Engineer: The target is an HTH cro/C1-type domain-containing protein.

Target sequence: MSRRKNNGSKIALARKELNLTQKQLAATTGINKSTLSQIENGKFSGSLDILERYLDALDLQLTVEPKKRQLPDWDELDTLFGDE

Starting Fv, numbered sequentially along each chain: VH: EVQLQQSGPELVQPGASVKISCKTSGYNIEKQVIHWVKQSHGKSLEWIGGIYAYRETPSYKQSFKDKATLTVDKSSSTAYMELNSLTSEDSAVYYCATGMFQYWGQGTLVTVSA VL: DILLTQSPAILSVSPGERVSFSCRASQSVGDDLHWFQQRINGSPRLLIEYADELASGIPSRFSGSGSGTDFTLTINSVESEDIADYYCQQNYEDVITFGSGTKLEIK

Backbone model:
């Protein structure tokens, strides 16, 4: 599952747990229903401002985290100090 | 009941600026968008832009991005639109409206004298 | 930008007649097409949202239909208070556009 599809599913779950429809959220956010559906399905490629507005309405936020990194073994630790 | 109350009519000189207010009541502006729409005499409605009050982030139709400036004061539930460098083509009625245009202000007539 | 073309520019009807307003979009807008009424000296008033959903407080003589590019607003039996300009509006894309309008007159 892509990261966008995974995040979209979390957004959809948050909305459903509040017992709100996409139409109701369109009315409060000013974002049309089709765009809200695209966000929830991981197909939205529009502005960050629109995404953040939808998240605000659901009391969600974006965070930035490093990609998961597997711990190296001892041989790899020697080369890691020379890497960026 | 939801009401959007706009400031009164403006008669201004070419080259001046004008700032129109839109005060909302019965409506929590905080996580909402307020839109602005232009209607020249005898013509259709033209979307200018909107402002998202919570983050105070405006968006504009490209043709208006150098003409209009949208701001908001969340504490007073009031949105503002400033129009700069006015010409006779800016003479119109200007409306504010809620995010999906469910409620509209009464309109503000701006007349730019020759 | 999505162009909305309304036809005809003027409709002239007698009270009690059925009237239909046409709106055509230059590209598909799904059902994100909305209808507004504007009486003389008044603000626009939302009539129909999402092509066919009657807005709160709007009389049942108003109805909407269509999807994609072709949309219709209908008044079953025109009343004198329906004298107004009628606009379609799309918000399918980030840039919102309105149609050119159709004026309803009573003969």
């Amino acid at each position: 599952m892509s990261r966008r599809k995974n995040n979209g599913s979390k957004i959809a779950l948050a909305r459903k747990e509040l017992n709100l429809t996409q139409k109701q959220l369109a009315a409060t956010t000013g974002i049309n229903k089709s765009t809200l559906s695209q966000i929830e399905n991981g197909k939205f490629s529009g502005s960050l401002d629109i995404l953040e507005r939808y998240l605000d309405a659901l009391d969600l936020q974006l965070t930035v985290e490093p990609k998961k990194r597997q711990l190296p073994d001892w041989d790899e630790l020697d080369t890691l100090f020379g890497d960026e | 009941e939801v009401q959007l109350q706009q400031s009164g009519p403006e008669l201004v000189q070419p080259g001046a600026s004008v700032k129109i207010s839109c005060k909302t009541s019965g409506y929590n502006i905080e996580k909402q968008v307020i839109h602005w729409v232009k209607q020249s005499h005898g013509k259709s409605l033209e979307w200018i832009g909107g402002i998202y009050a919570y983050r105070e982030t405006p968006s504009y139709k490209q043709s208006f991005k150098d003409k209009a400036t949208l701001t908001v004061d969340k504490s007073s539930s009031t949105a503002y639109m400033e129009l700069n460098s006015l010409t006779s083509e800016d003479s119109a009625v200007y409306y504010c409206a809620t995010g999906m245009f469910q409620y509209w202000g009464q309109g503000t007539l701006v007349t730019v004298s020759a | 930008d999505i162009l909305l073309t309304q036809s005809p520019a003027i409709l002239s009807v007698s009270p009690g007649e059925r009237v239909s307003f046409s709106c055509r979009a230059s590209q598909s807008v799904g059902d994100d097409l909305h209808w507004f009424q504007q009486r003389i000296n008044g603000s626009p008033r939302l009539l129909i949202e999402y092509a066919d959903e009657l807005a709160s407080g709007i009389p049942s003589r108003f109805s909407g239909s269509g999807s994609g590019t072709d949309f219709t607003l209908t008044i079953n039996s025109v009343e004198s208070e329906d004298i107004a300009d009628y606009y379609c509006q799309q918000n399918y894309e980030d840039v919102i556009t309105f149609g050119s309008g159709t004026k309803l007159e009573i003969k």

Analyst: All structures and binding outcomes here are computational predictions, not assay results.

Engineer: Which direction does predicted binding move with heavy-chain (HC) Q32H/V33F/M100E?

Analyst: Downward. Originally HC Q32 touches target T28, HC V33 meets target R53, and HC M100 covers target A26, A27 and G30. The mutant has no reliable placement. Charge may suit that alanine-rich patch poorly, but these replacements cannot be judged separately.

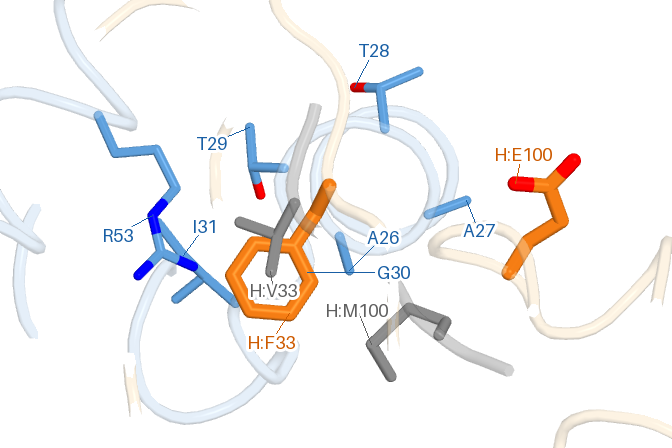
HC V33F/M100E near target A26, A27, G30 and R53, with old side chains gray, new ones orange and target residues blue. These views use one predicted model apiece and draw its polar contacts as dashes; the text follows the consensus of the predictions, so the two can differ.

Engineer: What would you expect HC Y52A to do to binding strength?

Analyst: Probably weaken it greatly. The tyrosine lies against target R53 and D56 and hydrogen-bonds to the latter. Alanine offers neither ring nor hydroxyl, which may explain why no dependable complex emerges.

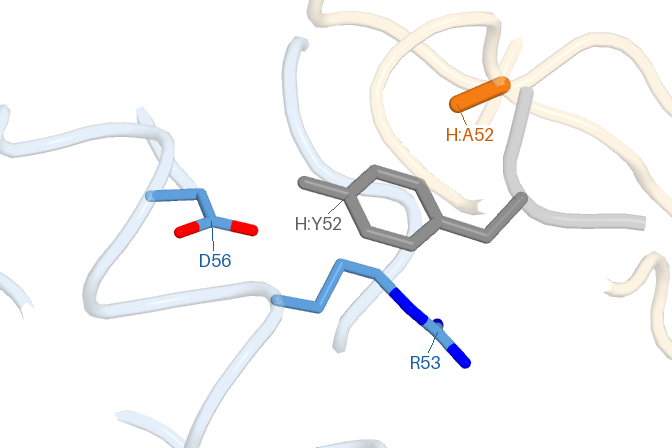
HC Y52A with target R53 and D56.

Engineer: Does light-chain (LC) Y92D push predicted affinity up or down?

Analyst: Up, sharply, and this mutant becomes the template, our running best. The tyrosine's backbone hydrogen-bonds to target N32, while aspartate makes no lasting contact. The benefit seems indirect: LC Y50 now touches target N32, LC N91 bonds to the target's G30 backbone, and LC E93 reaches target F44.

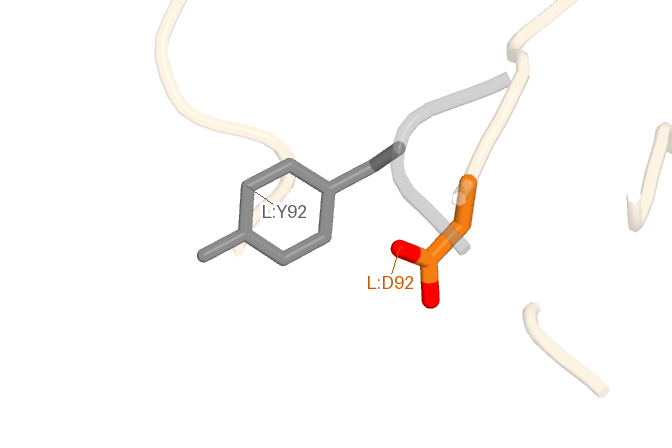
LC Y92D, with the old binder laid onto the new pose and no target residue close enough to draw.

Engineer: Which way does modelled binding go with LC E93S?

Analyst: Downward. Glutamate rests against target F44 and I50 and bonds to the target's S47 backbone. Serine, probably too short for that, meets target I31 and N32 instead. The bonds from LC D32 to target S34 and LC N91 to target G30 also disappear.

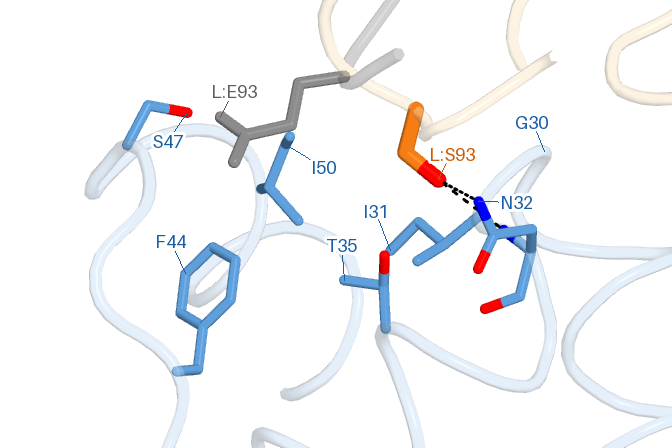
LC E93S with target I31, N32, F44, S47 and I50.

Engineer: What effect on binding do you expect from LC D32E?

Analyst: Probably a weakening. Aspartate touches target N32 and bonds to target S34; glutamate adds bonds to target N32 and the neighboring backbone. However, LC Y50 loses its bond to target K33, and LC E53 its salt bridge there. The extra length may help locally at the neighbors' expense.

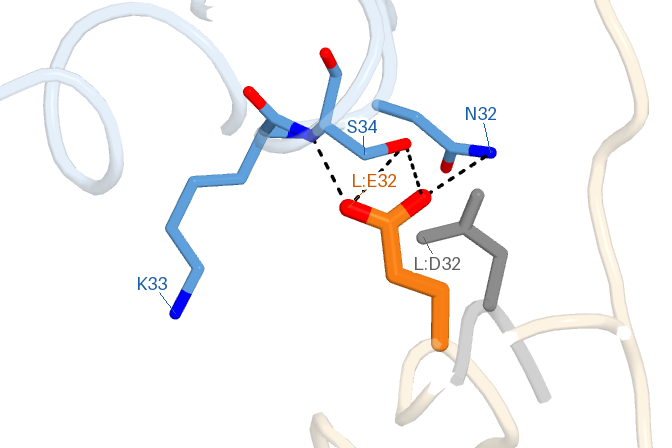
LC D32E with target N32, K33 and S34.

Engineer: In your view, does LC N91D raise or lower predicted affinity?

Analyst: It lowers it considerably. The backbone bond to target N32 survives, but the bond to the target's G30 backbone goes, plausibly because aspartate lacks asparagine's hydrogen-donating amide. LC E93 also lets go of target F44 and S47.

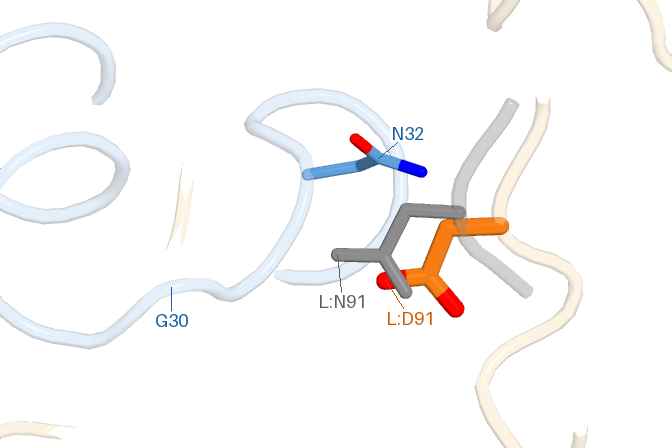
LC N91D with target G30 and N32.

Engineer: Where does computed binding move with HC K31D plus LC D32E/E93S?

Analyst: Far downward, with no trustworthy arrangement of the complex. In the template HC K31 touches target D56 and bonds to its backbone, so aspartate could be repelled. Both LC replacements already fare worse alone, leaving the HC share unknown.

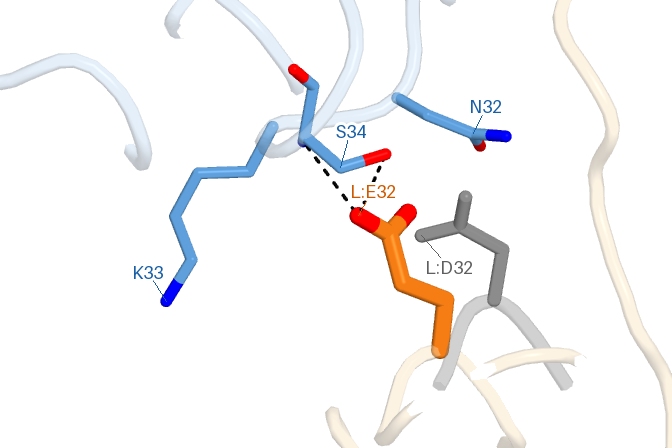
LC D32E from this mutant, with target N32, K33 and S34.

Engineer: What should HC K31D/Q32L plus LC E93S do to predicted binding?

Analyst: Probably weaken it severely. These positions contact target D56, T28 and the F44/S47/I50 patch respectively, and the mutant finds no convincing fit. It shares two replacements with the previous one, so it says little about leucine itself.

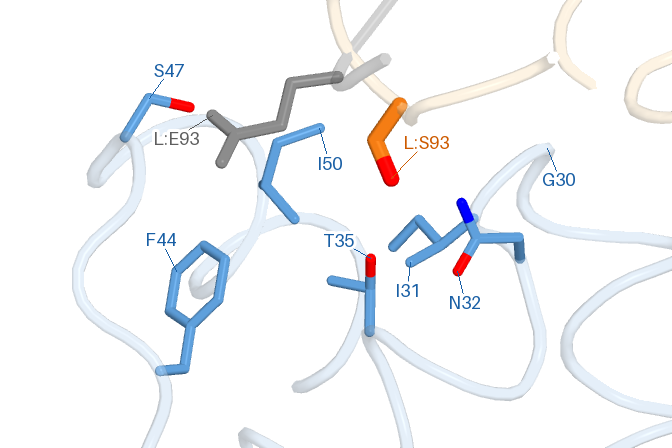
LC E93S from this mutant, with target F44, S47 and I50.

Engineer: Does HC R55Y plus LC E49Y/Y50H push modelled affinity up or down?

Analyst: Down, steeply. In the template, HC R55 forms salt bridges with target E52 and D56, LC E49 pairs with target K23, and LC Y50 lies along target N32 and K33. The mutant's position is unresolved. Lost charge pairing could contribute, but no replacement is isolated.

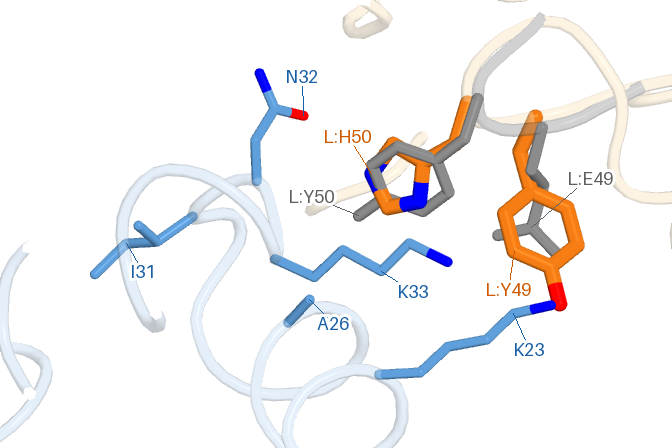
LC E49Y/Y50H laid onto the earlier design's pose, with target K23, N32 and K33.

Engineer: Which direction does predicted binding take with LC E93G?

Analyst: Far downward. Glycine gives up the contacts with target F44, S47 and I50 for a backbone bond to target R53, and LC D94 loses its salt bridge to that arginine. As with serine, the missing reach seems costly, and glycine may also loosen the loop.

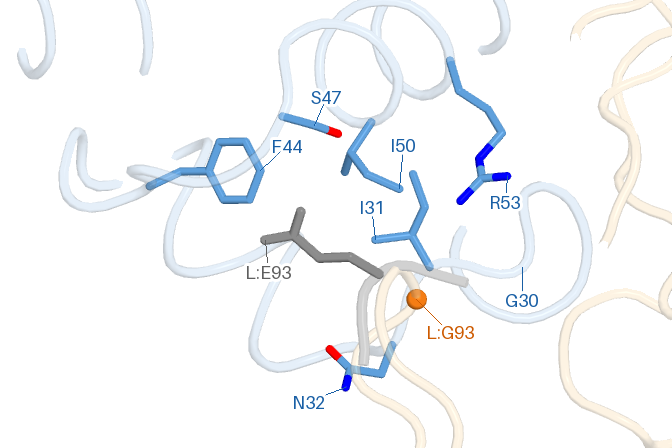
LC E93G with target F44, S47, I50 and R53.

Engineer: How would you expect LC D94F to affect binding?

Analyst: Probably weaken it greatly. Aspartate pairs with target R53, whereas phenylalanine finds no steady partner. LC N91 and LC E93 also lose their bonds to the target backbone, suggesting that the salt bridge steadies CDR-L3.

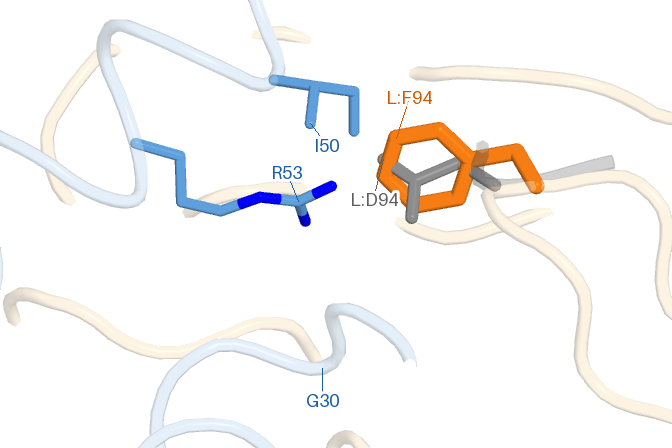
LC D94F with target G30, I50 and R53.

Engineer: Is predicted affinity higher or lower with LC Y50F?

Analyst: Much lower. Tyrosine touches target N32 and K33 and bonds to the latter's backbone. Phenylalanine sits against target K23 and K33 without that bond, and LC E93 loses its bond to target S47. The hydroxyl apparently helps position this CDR-L2 ring.

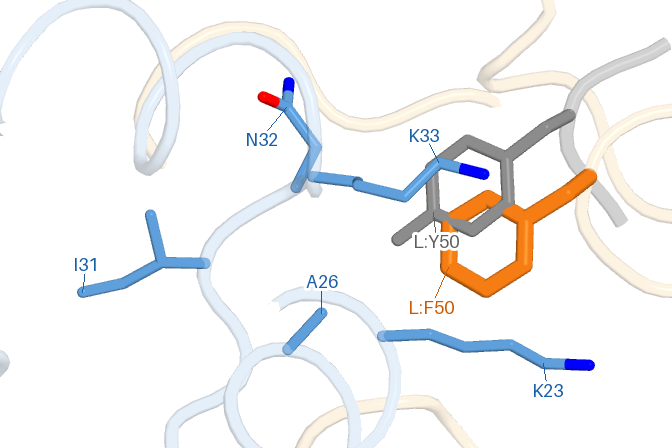
LC Y50F with target K23, N32 and K33.

Engineer: Which way does computed binding move with HC Q32L/V33F plus LC G30L?

Analyst: Upward, making this the template. HC L32 keeps the contact with target T28. HC F33 retains target R53, adds target T29, and forms a backbone-to-backbone bond with target T28. LC position 30 has no steady contact before or after. Fuller nonpolar coverage may outweigh the bonds HC K31 and HC Y52 lose to target D56, though no single replacement can take credit.

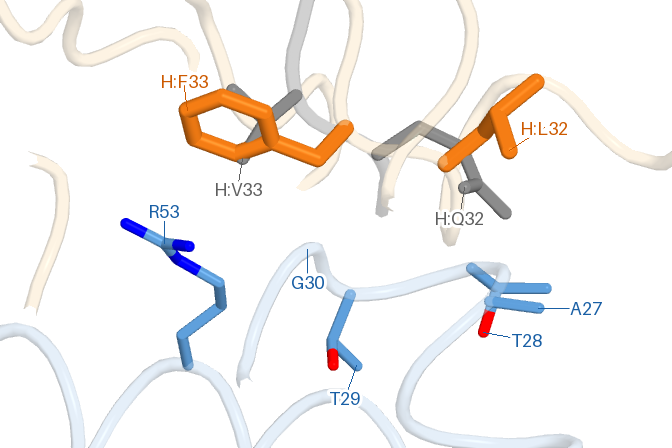
HC Q32L/V33F with target T28, T29 and R53.

Engineer: What do you expect HC R55T to do to binding strength?

Analyst: Probably strengthen it, so the template takes this replacement. Arginine's salt bridges to target E52 and D56 disappear, and threonine simply touches the latter. Meanwhile HC Y54 gains a bond to target D59, and LC E93 another to target S47. The smaller side chain may let the interface settle better.

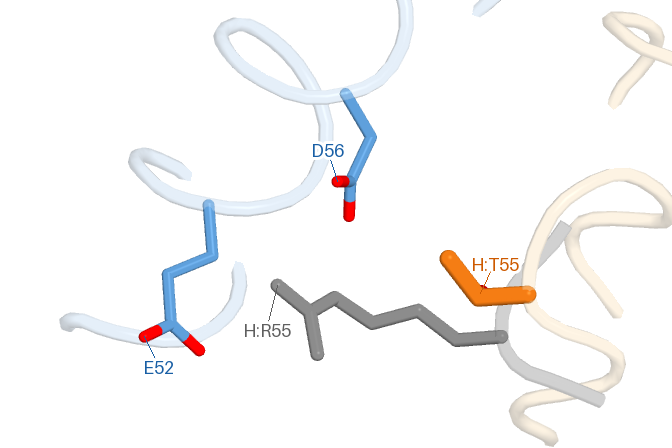
HC R55T with target E52 and D56.

Engineer: Does HC Q102D push modelled affinity up or down?

Analyst: Down, a long way. Glutamine in CDR-H3 touches target A27 and bonds to its backbone. Aspartate, shorter and lacking a side-chain donor, holds no stable contact. LC E93 also loses its bonds to target S47.

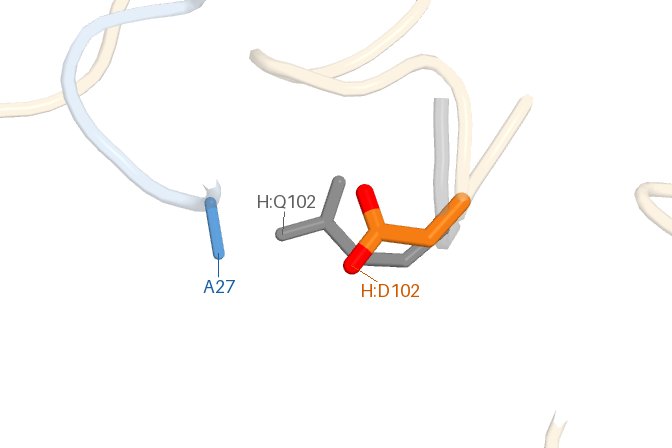
HC Q102D with target A27.

Engineer: Where does predicted binding go with LC E53Y?

Analyst: Far downward. Glutamate forms salt bridges with both target K23 and K33, while tyrosine only grazes the first. That pair of lysines appears to need a negative partner.

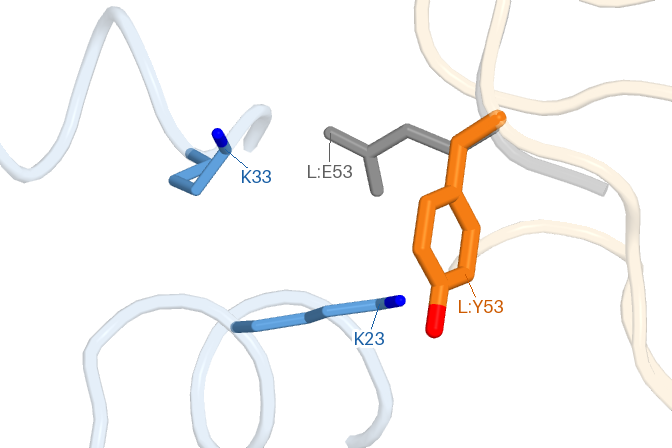
LC E53Y with target K23 and K33.

Engineer: What change in binding would you expect from HC F33D?

Analyst: Probably a large loss, and no credible complex emerges. Phenylalanine covers target T29 and R53 and bonds through its backbone to target T28. Aspartate could in principle pair with the arginine, but this site seems to prefer a nonpolar side chain such as valine or phenylalanine.

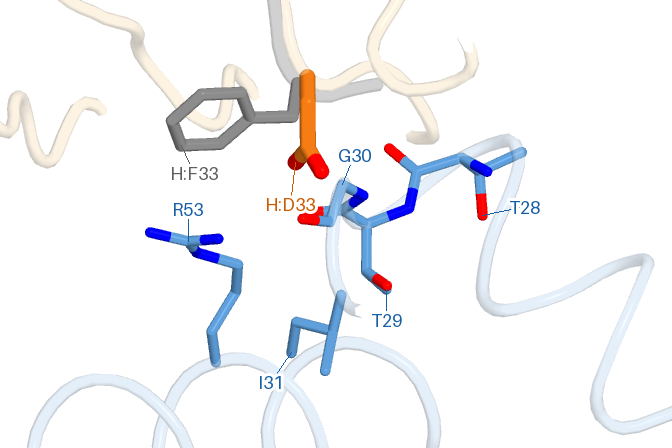
HC F33D laid onto the earlier design's pose, with target T28, T29 and R53.

Engineer: Which design comes out best overall?

Analyst: The one carrying HC Q32L/V33F/R55T and LC G30L/Y92D. Its predicted binding is far better than the starting Fv's, and its interface is modelled with confidence.

Final sequences: VH: EVQLQQSGPELVQPGASVKISCKTSGYNIEKLFIHWVKQSHGKSLEWIGGIYAYTETPSYKQSFKDKATLTVDKSSSTAYMELNSLTSEDSAVYYCATGMFQYWGQGTLVTVSA VL: DILLTQSPAILSVSPGERVSFSCRASQSVLDDLHWFQQRINGSPRLLIEYADELASGIPSRFSGSGSGTDFTLTINSVESEDIADYYCQQNDEDVITFGSGTKLEIK

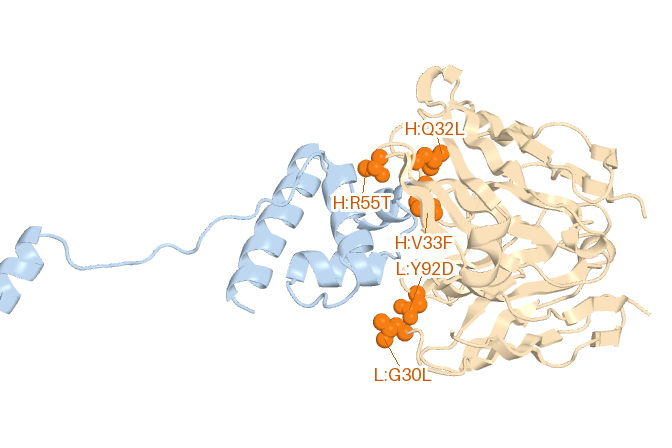
The whole final complex, with the target pale blue, the binder pale orange and side chains that differ from the start as orange spheres.

Engineer: What does this target want from a binder?

Analyst: The predictions favor acids facing its basic residues: LC E49 and LC E53 at target K23, the latter also at target K33, and LC D94 at target R53. They favor nonpolar cover over the target's A26 to G30 stretch, supplied by HC L32, HC F33 and HC M100, and the ring of HC Y52 against target R53.

Hydrogen bonds to the target backbone appear to need particular side chains: amides at HC 102 and LC 91, tyrosine at LC 50, and a long glutamate at LC 93, which also reaches target F44 and I50. Aspartate beats glutamate at LC 32 and tyrosine at LC 92, and threonine beats arginine at HC 55.

The predictions argue against swapping those amides or HC F33 for aspartate, trimming HC Y52, LC Y50 or LC E93, and putting aromatics in place of LC E53 or LC D94. An added bond or salt bridge is best judged together with what its neighbors lose.